Substitutions in a minibinder against a bacterial DUF309 protein

The site on this bacterial DUF309 domain-containing protein posed a problem of mixed chemistry. Exposed aromatic rings lay among acidic, basic and amide side chains, so a binder had to cover nonpolar surface while accommodating charges of both signs. All structures and outcomes below were computed, and they remain plausible predictions without experimental verification.

Target sequence: MRLLLVNEKENISRLFHAGLGHYHSKNFFDAHEVWEELWSEYYLADRKFIQGLIQLSVSFVHLENGNVKGAKSLLKKCREKFESFSGIQRGINMKVLLESIEQVHTAYEAEDFPNDFDWDLVPVLE

Starting binder, with 72 residues and two helices facing the target: NKSKKKAEIFDEYYFMQDELEDQMEDELEEVQEENKGNPDIAAEEQRKVFLRYKKKFKAMKKEAEKELKKLQ

The predicted pose of the binder on its target:
């Protein structure tokens, strides 16, 4: 019984960091799949934060697929989730993240969007 | 038009996921309120709520995957 709890913590950490690896490689579909597994399988105290990471990744999946409306919708949703957090969450600076999301929002609202979207605006999760 | 149908499946999936999460959050809050003063009971009842919704999330994901597979 206690061994299962130890394995649960190890799986949570493994899935979270696997998602970061996918996200930093700009494999947003894979990032959201792994974080969704984490989010749905385990009762996490910070499940709203993980859901925010899922929605951020899906915003970029939508953009890659040409779904501008979905991209904008999911960016707004993830910002709402992240606004409940401050300081450092799972090693990620929330102030820096929210500032980066504001820059993405500004780009999403540009007159020529989605043309020439600057993918260097993708928030760095650190 | 496979691209449009795929986008519709994704849009519907994430809309339903957010709705289901809101429903679960409401139930978790009700359990907390019903059992304030008894944190061990509240935690156990909240875990039961989570396990019930976990099945709903999985079923919803399987349905979306089935719909996407039909487009291949």
């Amino acid at each position: 019984m206690r061994l299962l709890l130890v394995n649960e913590k190890e799986n949570i950490s493994r899935l979270f960091h696997a998602g970061l690896g996918h996200y930093h490689s700009k494999n947003f579909f894979d990032a959201h799949e792994v974080w969704e597994e984490l989010w749905s399988e385990y009762y996490l105290a910070d499940r709203k934060f993980i859901q925010g990471l899922i929605q951020l990744s899906v915003s970029f999946v939508h953009l890659e697929n040409g779904n501008v409306k979905g991209a904008k919708s999911l960016l707004k949703k993830c910002r709402e989730k992240f606004e409940s957090f401050s300081g450092i969450q799972r090693g990620i600076n929330m102030k820096v993240l929210l500032e980066s999301i504001e820059q993405v929002h500004t780009a999403y609202e540009a007159e020529d969007f989605p043309n020439d979207f600057d993918w260097d605006l993708v928030p760095v999760l650190e | 038009n496979k691209s449009k149908k795929k986008a519709e499946i994704f849009d519907e999936y994430y809309f339903m996921q957010d709705e289901l999460e809101d429903q679960m959050e409401d139930e978790l809050e009700e359990v907390q309120e019903e059992n304030k003063g008894n944190p061990d009971i509240a935690a156990e009842e909240q875990r039961k709520v989570f396990l019930r919704y976990k099945k709903k999330f999985k079923a919803m994901k399987k349905e979306a995957e089935k719909e996407l597979k039909k487009l291949q």

Each variant was made from, and compared with, the best design so far, called the template. Substitutions always refer to the binder.

Variant 1. Y13L and E21Q replaced a tyrosine hydrogen-bonded to target Glu36 and a glutamate that lay against target Trp39 and paired with Arg47. Predicted binding was greatly reduced. Leu13 hardly reached Glu36, and Gln21 hydrogen-bonded to Trp39 but could not form a salt bridge. Either lost polar interaction may have been responsible.

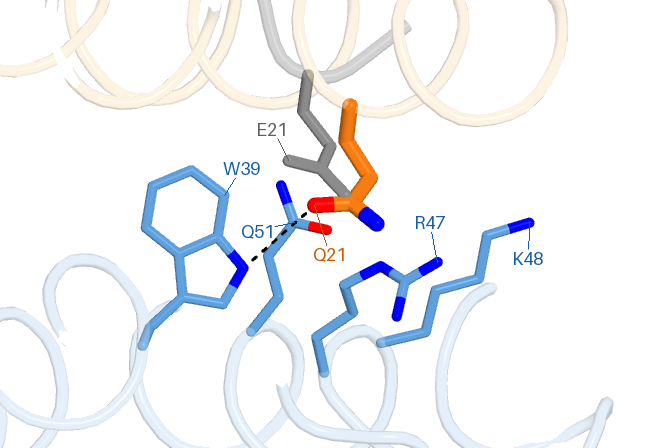
E21Q near target Trp39, Arg47 and Gln51, with the old side chain gray, the new one orange and target residues blue. Here and below, any dashes link polar atoms that lie close in one sampled model; the text goes by what most predictions agree on, which may be fewer bonds.

Variant 2. Y13K and Y14N removed two tyrosines, the first bonded to target Glu36, the second bonded to target His32 and resting on Val58. Predicted binding was essentially unchanged. Lys13 formed a salt bridge with Glu36, while Asn14 lay against target Leu74. Neither ring appeared essential, and the template was retained.

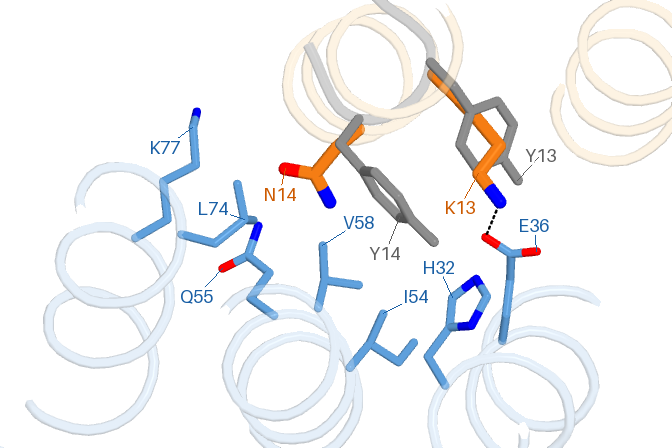
Y13K and Y14N with target His32, Glu36, Val58 and Leu74.

Variant 3. L28M and F50K altered a leucine touching target Tyr43 and a phenylalanine covering target Glu41, Tyr42 and Tyr43. The pair was computed to be strongly unfavorable. Both new residues reached Tyr43, but Lys50 missed the other two, suggesting that a flexible, charged chain covered this loop poorly.

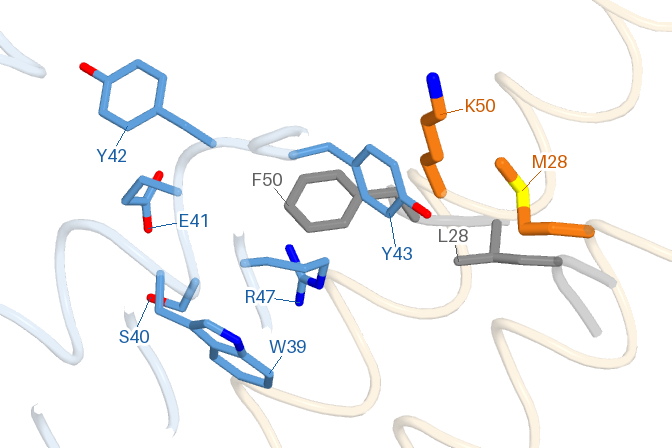
L28M and F50K beside target Glu41, Tyr42 and Tyr43.

Variant 4. E21D shortened the acid paired with target Arg47, and K61M removed a lysine bridging target Glu33 and Glu36. Predicted binding stayed about level, so the template stood. Asp21 kept the Arg47 bridge and added one to target Lys48, while Met61 made little contact. The binder's Lys61 bridges were either dispensable or compensated for.

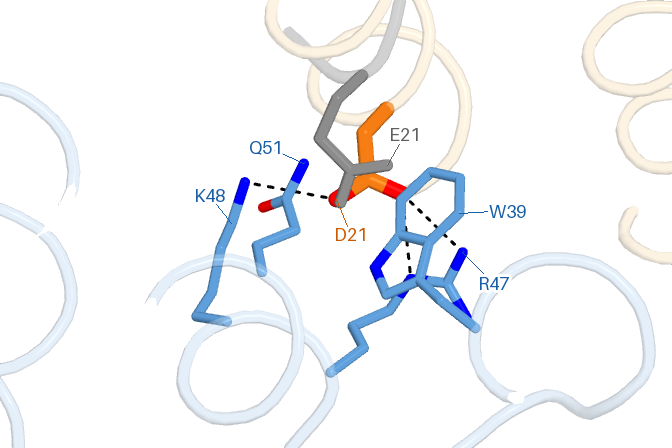
E21D with target Trp39, Arg47 and Lys48.

Variant 5. E25F replaced a glutamate lacking steady target contact, and L28A truncated the leucine on target Tyr43. Together they were predicted to impair binding severely. Phe25 settled against target Arg47, but Ala28 scarcely reached Tyr43. The lost nonpolar cover plausibly outweighed the added contact.

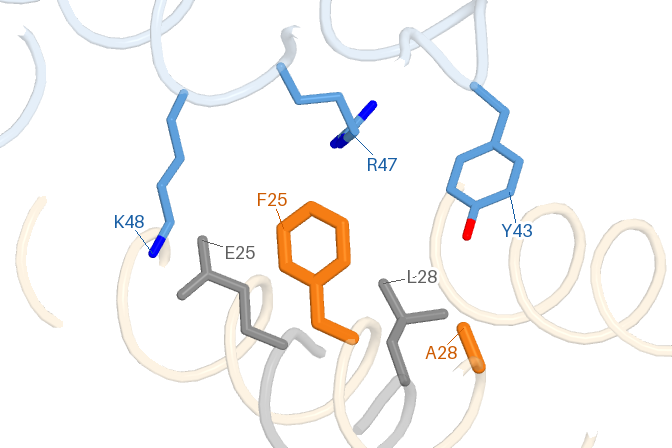
E25F and L28A near target Tyr43 and Arg47.

Variant 6. L28Q changed the same leucine, while K61G removed the lysine paired with target Glu33 and Glu36. Predicted binding fell sharply. Gln28 hydrogen-bonded to target Tyr43, and Gly61 had no steady partner. A polar bond may have been a poor exchange for leucine packing, and glycine may also have destabilized the helix.

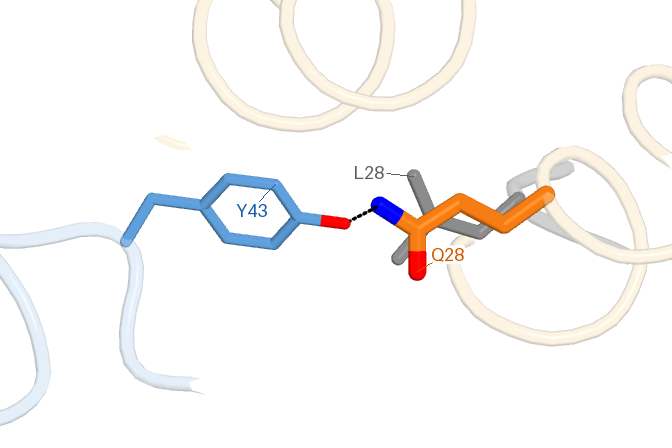
L28Q beside target Tyr43.

Variant 7. Y14Q replaced the tyrosine on target His32 and Val58, and L28W enlarged the residue on target Tyr43. This combination was computed to be unfavorable. Gln14 retained only Val58, and Trp28 still lay on Tyr43. Since losing the binder's Tyr14 had been tolerated in variant 2, the bulky indole was the likelier cause.

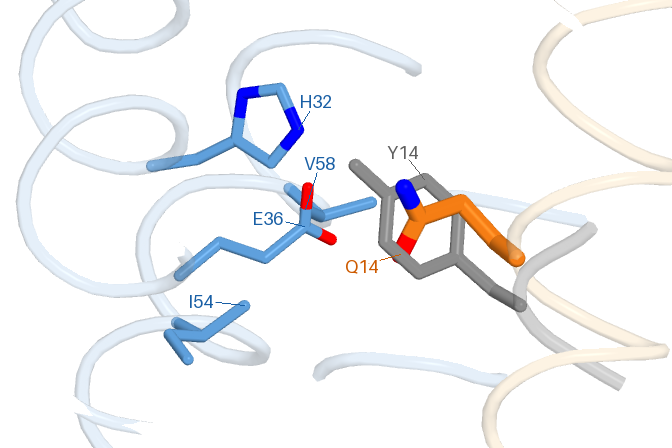
Y14Q with target His32 and Val58.

Variant 8. Q46R changed a glutamine that grazed target Tyr43, and F50Y added a hydroxyl to the ring covering target residues 41 to 43. Predicted binding was much reduced. Arg46 remained marginal. Tyr50 bonded to the backbone of target Ser40 and left Glu41 and Tyr42, while binder Leu28 lost Tyr43. The hydroxyl may have pulled the ring out of place.

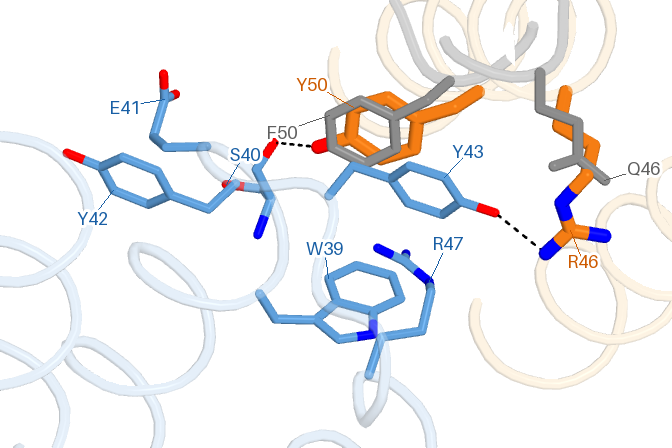
F50Y and Q46R near target Ser40, Tyr42, Tyr43 and Arg47.

Variant 9. Y14N, Q17M, E25Q and E30A replaced the tyrosine on target His32 and Val58, a glutamine touching target Glu36 and Trp39, and two glutamates without steady contacts. The set was predicted to improve binding and became the template. Met17 lay on Trp39, binder Phe57 gained target Ser40, and the other new residues made little or no contact. Methionine may have suited the indole, or fewer acids may have eased repulsion, but no substitution was isolated.

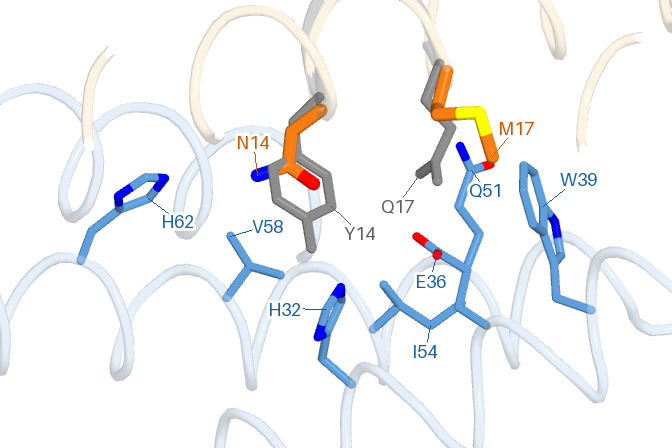
Y14N and Q17M with target His32, Glu36, Trp39 and Val58.

Variant 10. N14S and Q25W changed two marginal contacts, while F50Y and F57W altered the rings on the target's Tyr43 loop and on its Trp39 and Ser40. The result was computed to be highly unfavorable. Ser14 remained marginal, Trp25 met target Arg47, and Trp57 kept the existing partners. Tyr50 again bonded to target backbone and left Glu41, consistent with a preference for phenylalanine.

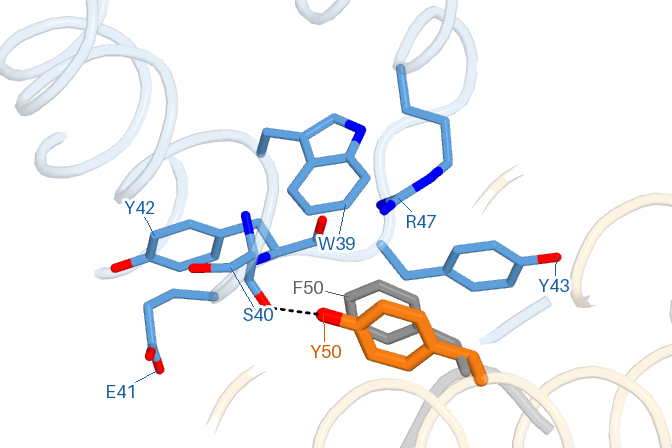
F50Y beside target Ser40, Glu41, Tyr42 and Tyr43.

Variant 11. A7N and A64Y replaced one alanine just within reach of target His62 and Asn67 and another with no steady contact. Predicted binding was improved, and both substitutions were carried forward. Asn7 bonded to the backbone of target Asn65 and rested on Asn67. Tyr64 found no partner, so the new polar contact was the more evident explanation.

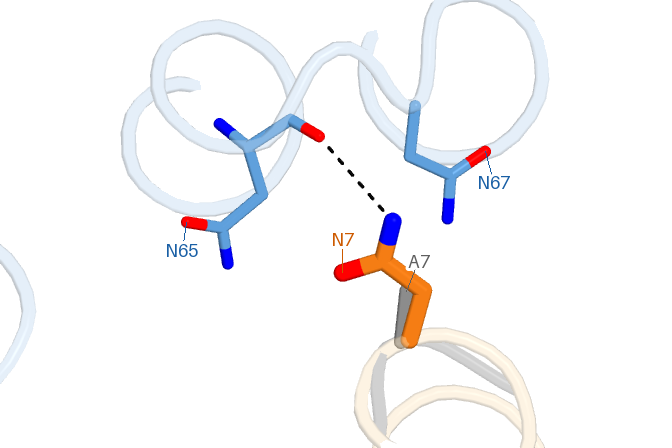
A7N with target Asn65 and Asn67.

Variant 12. K54Y and K58E replaced two lysines that both formed salt bridges with target Glu41. They were predicted to impair binding greatly. Tyr54 hydrogen-bonded to Glu41, whereas Glu58 made no steady contact. The carboxylate had lost both counter-charges and gained an acid nearby, which probably explained the decline.

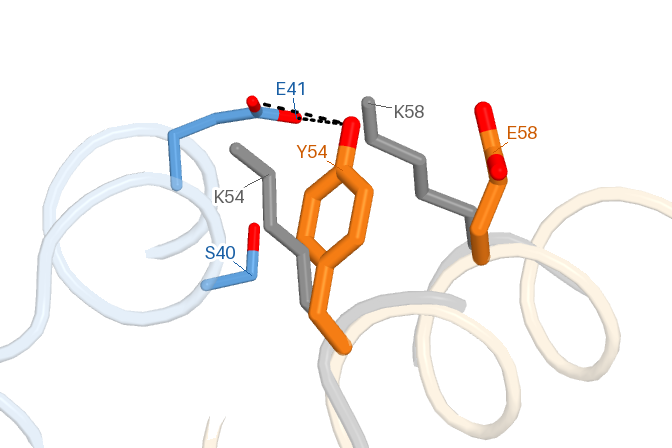
K54Y and K58E near target Ser40 and Glu41.

Variant 13. M17P replaced the methionine on target Trp39, and K54M removed one lysine from target Glu41. Predicted binding was reduced. Pro17 still touched Trp39, and Met54 shifted to target Trp39 and Ser40. Both the missing salt bridge and a proline within the helix could have contributed.

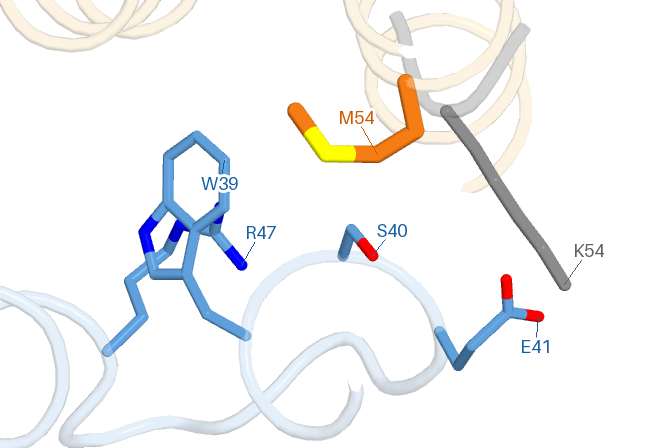
K54M with target Trp39, Ser40 and Glu41.

Variant 14. D11E lengthened an aspartate bonded to target His62 and Asn67, M17V and F57I changed residues on target Trp39, and Q25D altered a slight contact with target Arg47. Predicted binding dropped steeply. Glu11 kept the Asn67 bond and Ile57 stayed on Trp39, but Val17 withdrew from it and Asp25 remained peripheral. The β-branched residues may have covered the indole poorly and strained their helices.

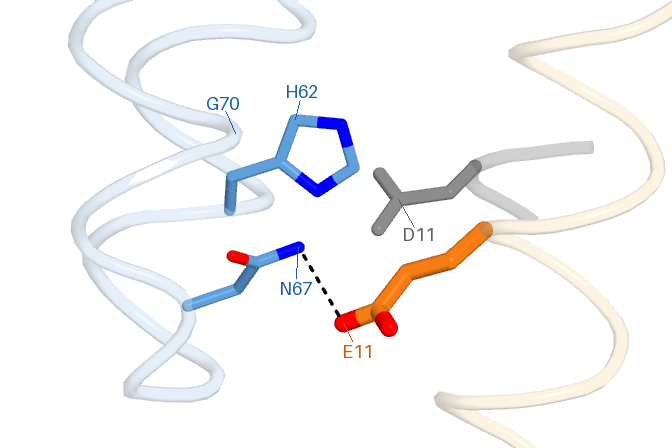
D11E beside target His62 and Asn67.

Variant 15. Y13E, D18E, E21R and K54E changed the partners of target Glu36, of Gln51, Lys77 and Lys81, of Arg47, and of Glu41, respectively. The combination was computed to be very unfavorable. Glu13 faced the like charge of Glu36, Glu18 bonded to target Gln55 without bridging the lysines, and Arg21 turned to Glu36. Glu41 lost both its salt bridges. Mismatched charges were the probable cause.

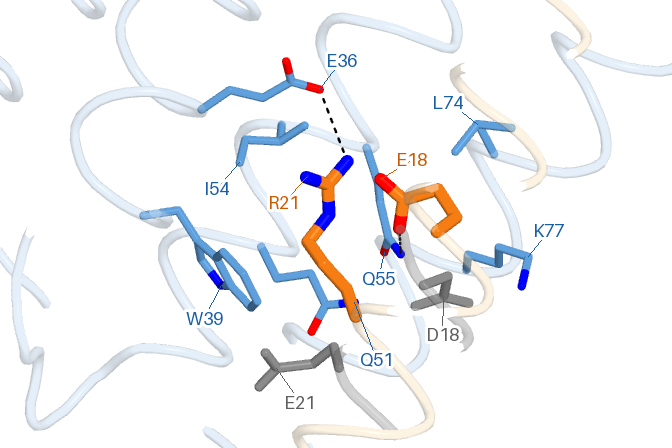
D18E and E21R with target Glu36, Trp39, Gln55 and Lys77.

Variant 16. N7Q, F10Y, M17R and Q46S altered the residues contacting target Asn65 and Asn67, the patch around Phe29 and Val58, Trp39, and (faintly) Tyr43. Predicted binding was substantially reduced. Gln7 lost the backbone bond, Tyr10 kept the same neighbors, Arg17 paired with target Glu36, and Ser46 stayed marginal. The lost bond or a hydroxyl in a largely nonpolar patch may have been costly.

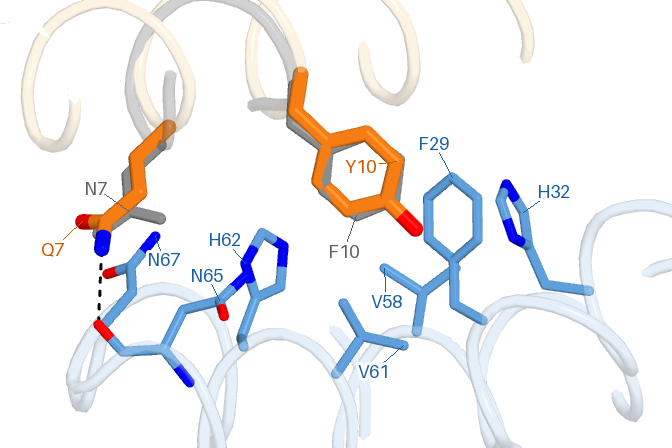
F10Y and N7Q with target Phe29, His32, Val58, Asn65 and Asn67.

Variant 17. N7E replaced the asparagine on target Asn65 and Asn67, and D18E lengthened the acid contacting target Gln51, Lys77 and Lys81. The pair was computed to be favorable and entered the template. Glu7 hydrogen-bonded to target His62, Asn65 and Asn67, while Glu18 bonded to Gln55 and kept both lysine bridges. Longer reach probably helped, although variant 15 showed that the fit of Glu18 depended on its surroundings.

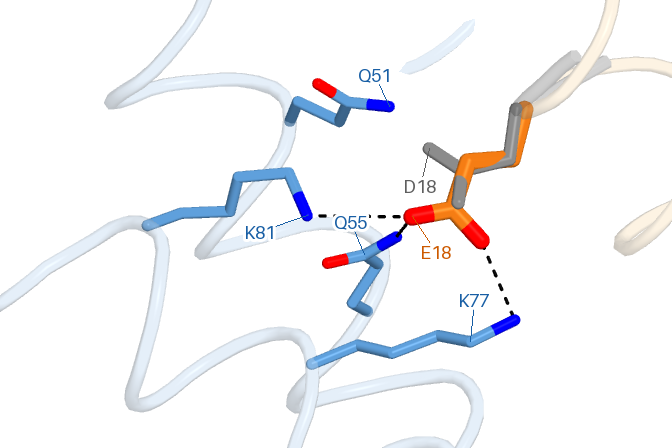
D18E with target Gln51, Gln55, Lys77 and Lys81.

Variant 18. E21L removed the acid paired with target Arg47, and K61R changed the base paired with target Glu33 and Glu36. These were predicted to impair binding markedly. Arg61 preserved both bridges, whereas Leu21 touched target Trp39 and Gln51 but left Arg47. Binder Glu7 also lost bonds. The missing charge at position 21 was the likeliest cause.

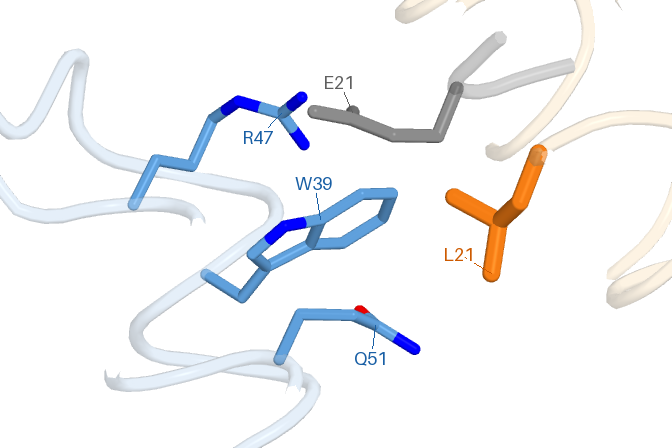
E21L near target Trp39, Arg47 and Gln51.

Variant 19. E7Q, M17L, E21T and R47S changed the partners of the target's His62 region, Glu36 and Arg47, along with the binder's own Arg47, which grazed target Tyr43. Predicted binding was far weaker. The model could not place the binder reliably, so no new contacts could be assigned. Losing two well-connected carboxylates may have been responsible.

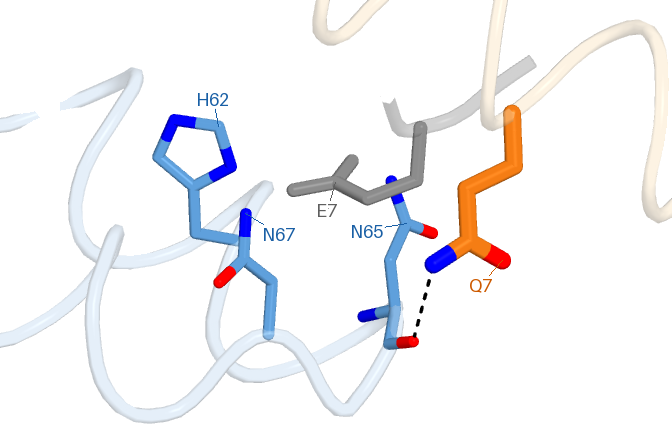
E7Q with target His62, Asn65 and Asn67.

Variant 17 was the best design overall. It carried A7E, Y14N, Q17M, D18E, E25Q, E30A and A64Y, had a confidently modelled interface, and was predicted to bind far better than the starting design.

Final sequence: NKSKKKEEIFDEYNFMMEELEDQMQDELEAVQEENKGNPDIAAEEQRKVFLRYKKKFKAMKKEYEKELKKLQ

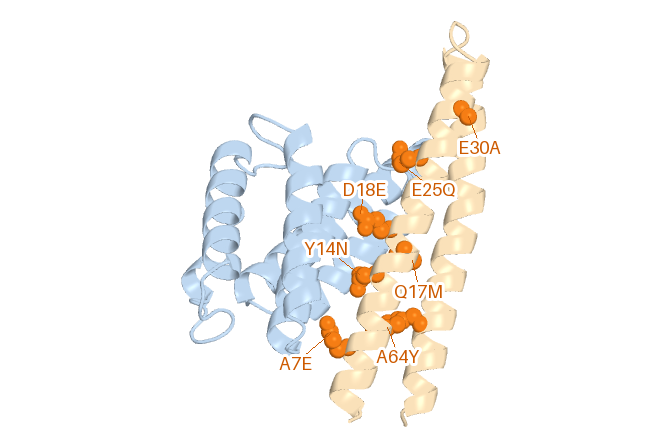
The final complex, with the target pale blue, the binder pale orange and side chains differing from the start as orange spheres.

The predictions favored nonpolar anchors flanked by matched charges, although substitutions were always tested in combination. The binder's anchors were Phe10 on the target's Phe29 and Val58 patch, Phe57 on Trp39, and Leu28 with Phe50 on the Tyr43 loop. Preferred charges were glutamate at 7 for target His62, Asn65 and Asn67, an acid at 18 for Lys77 and Lys81, an acid at 21 for Arg47, and lysines at 54 and 58 for Glu41. Position 13 accommodated tyrosine or lysine opposite target Glu36, methionine served at 17, and positions 14 and 61 were comparatively permissive. The predictions argued against removing the acid at 21, placing acids opposite target Glu36 or Glu41, replacing the anchors even with close relatives, and putting proline or glycine within the helices.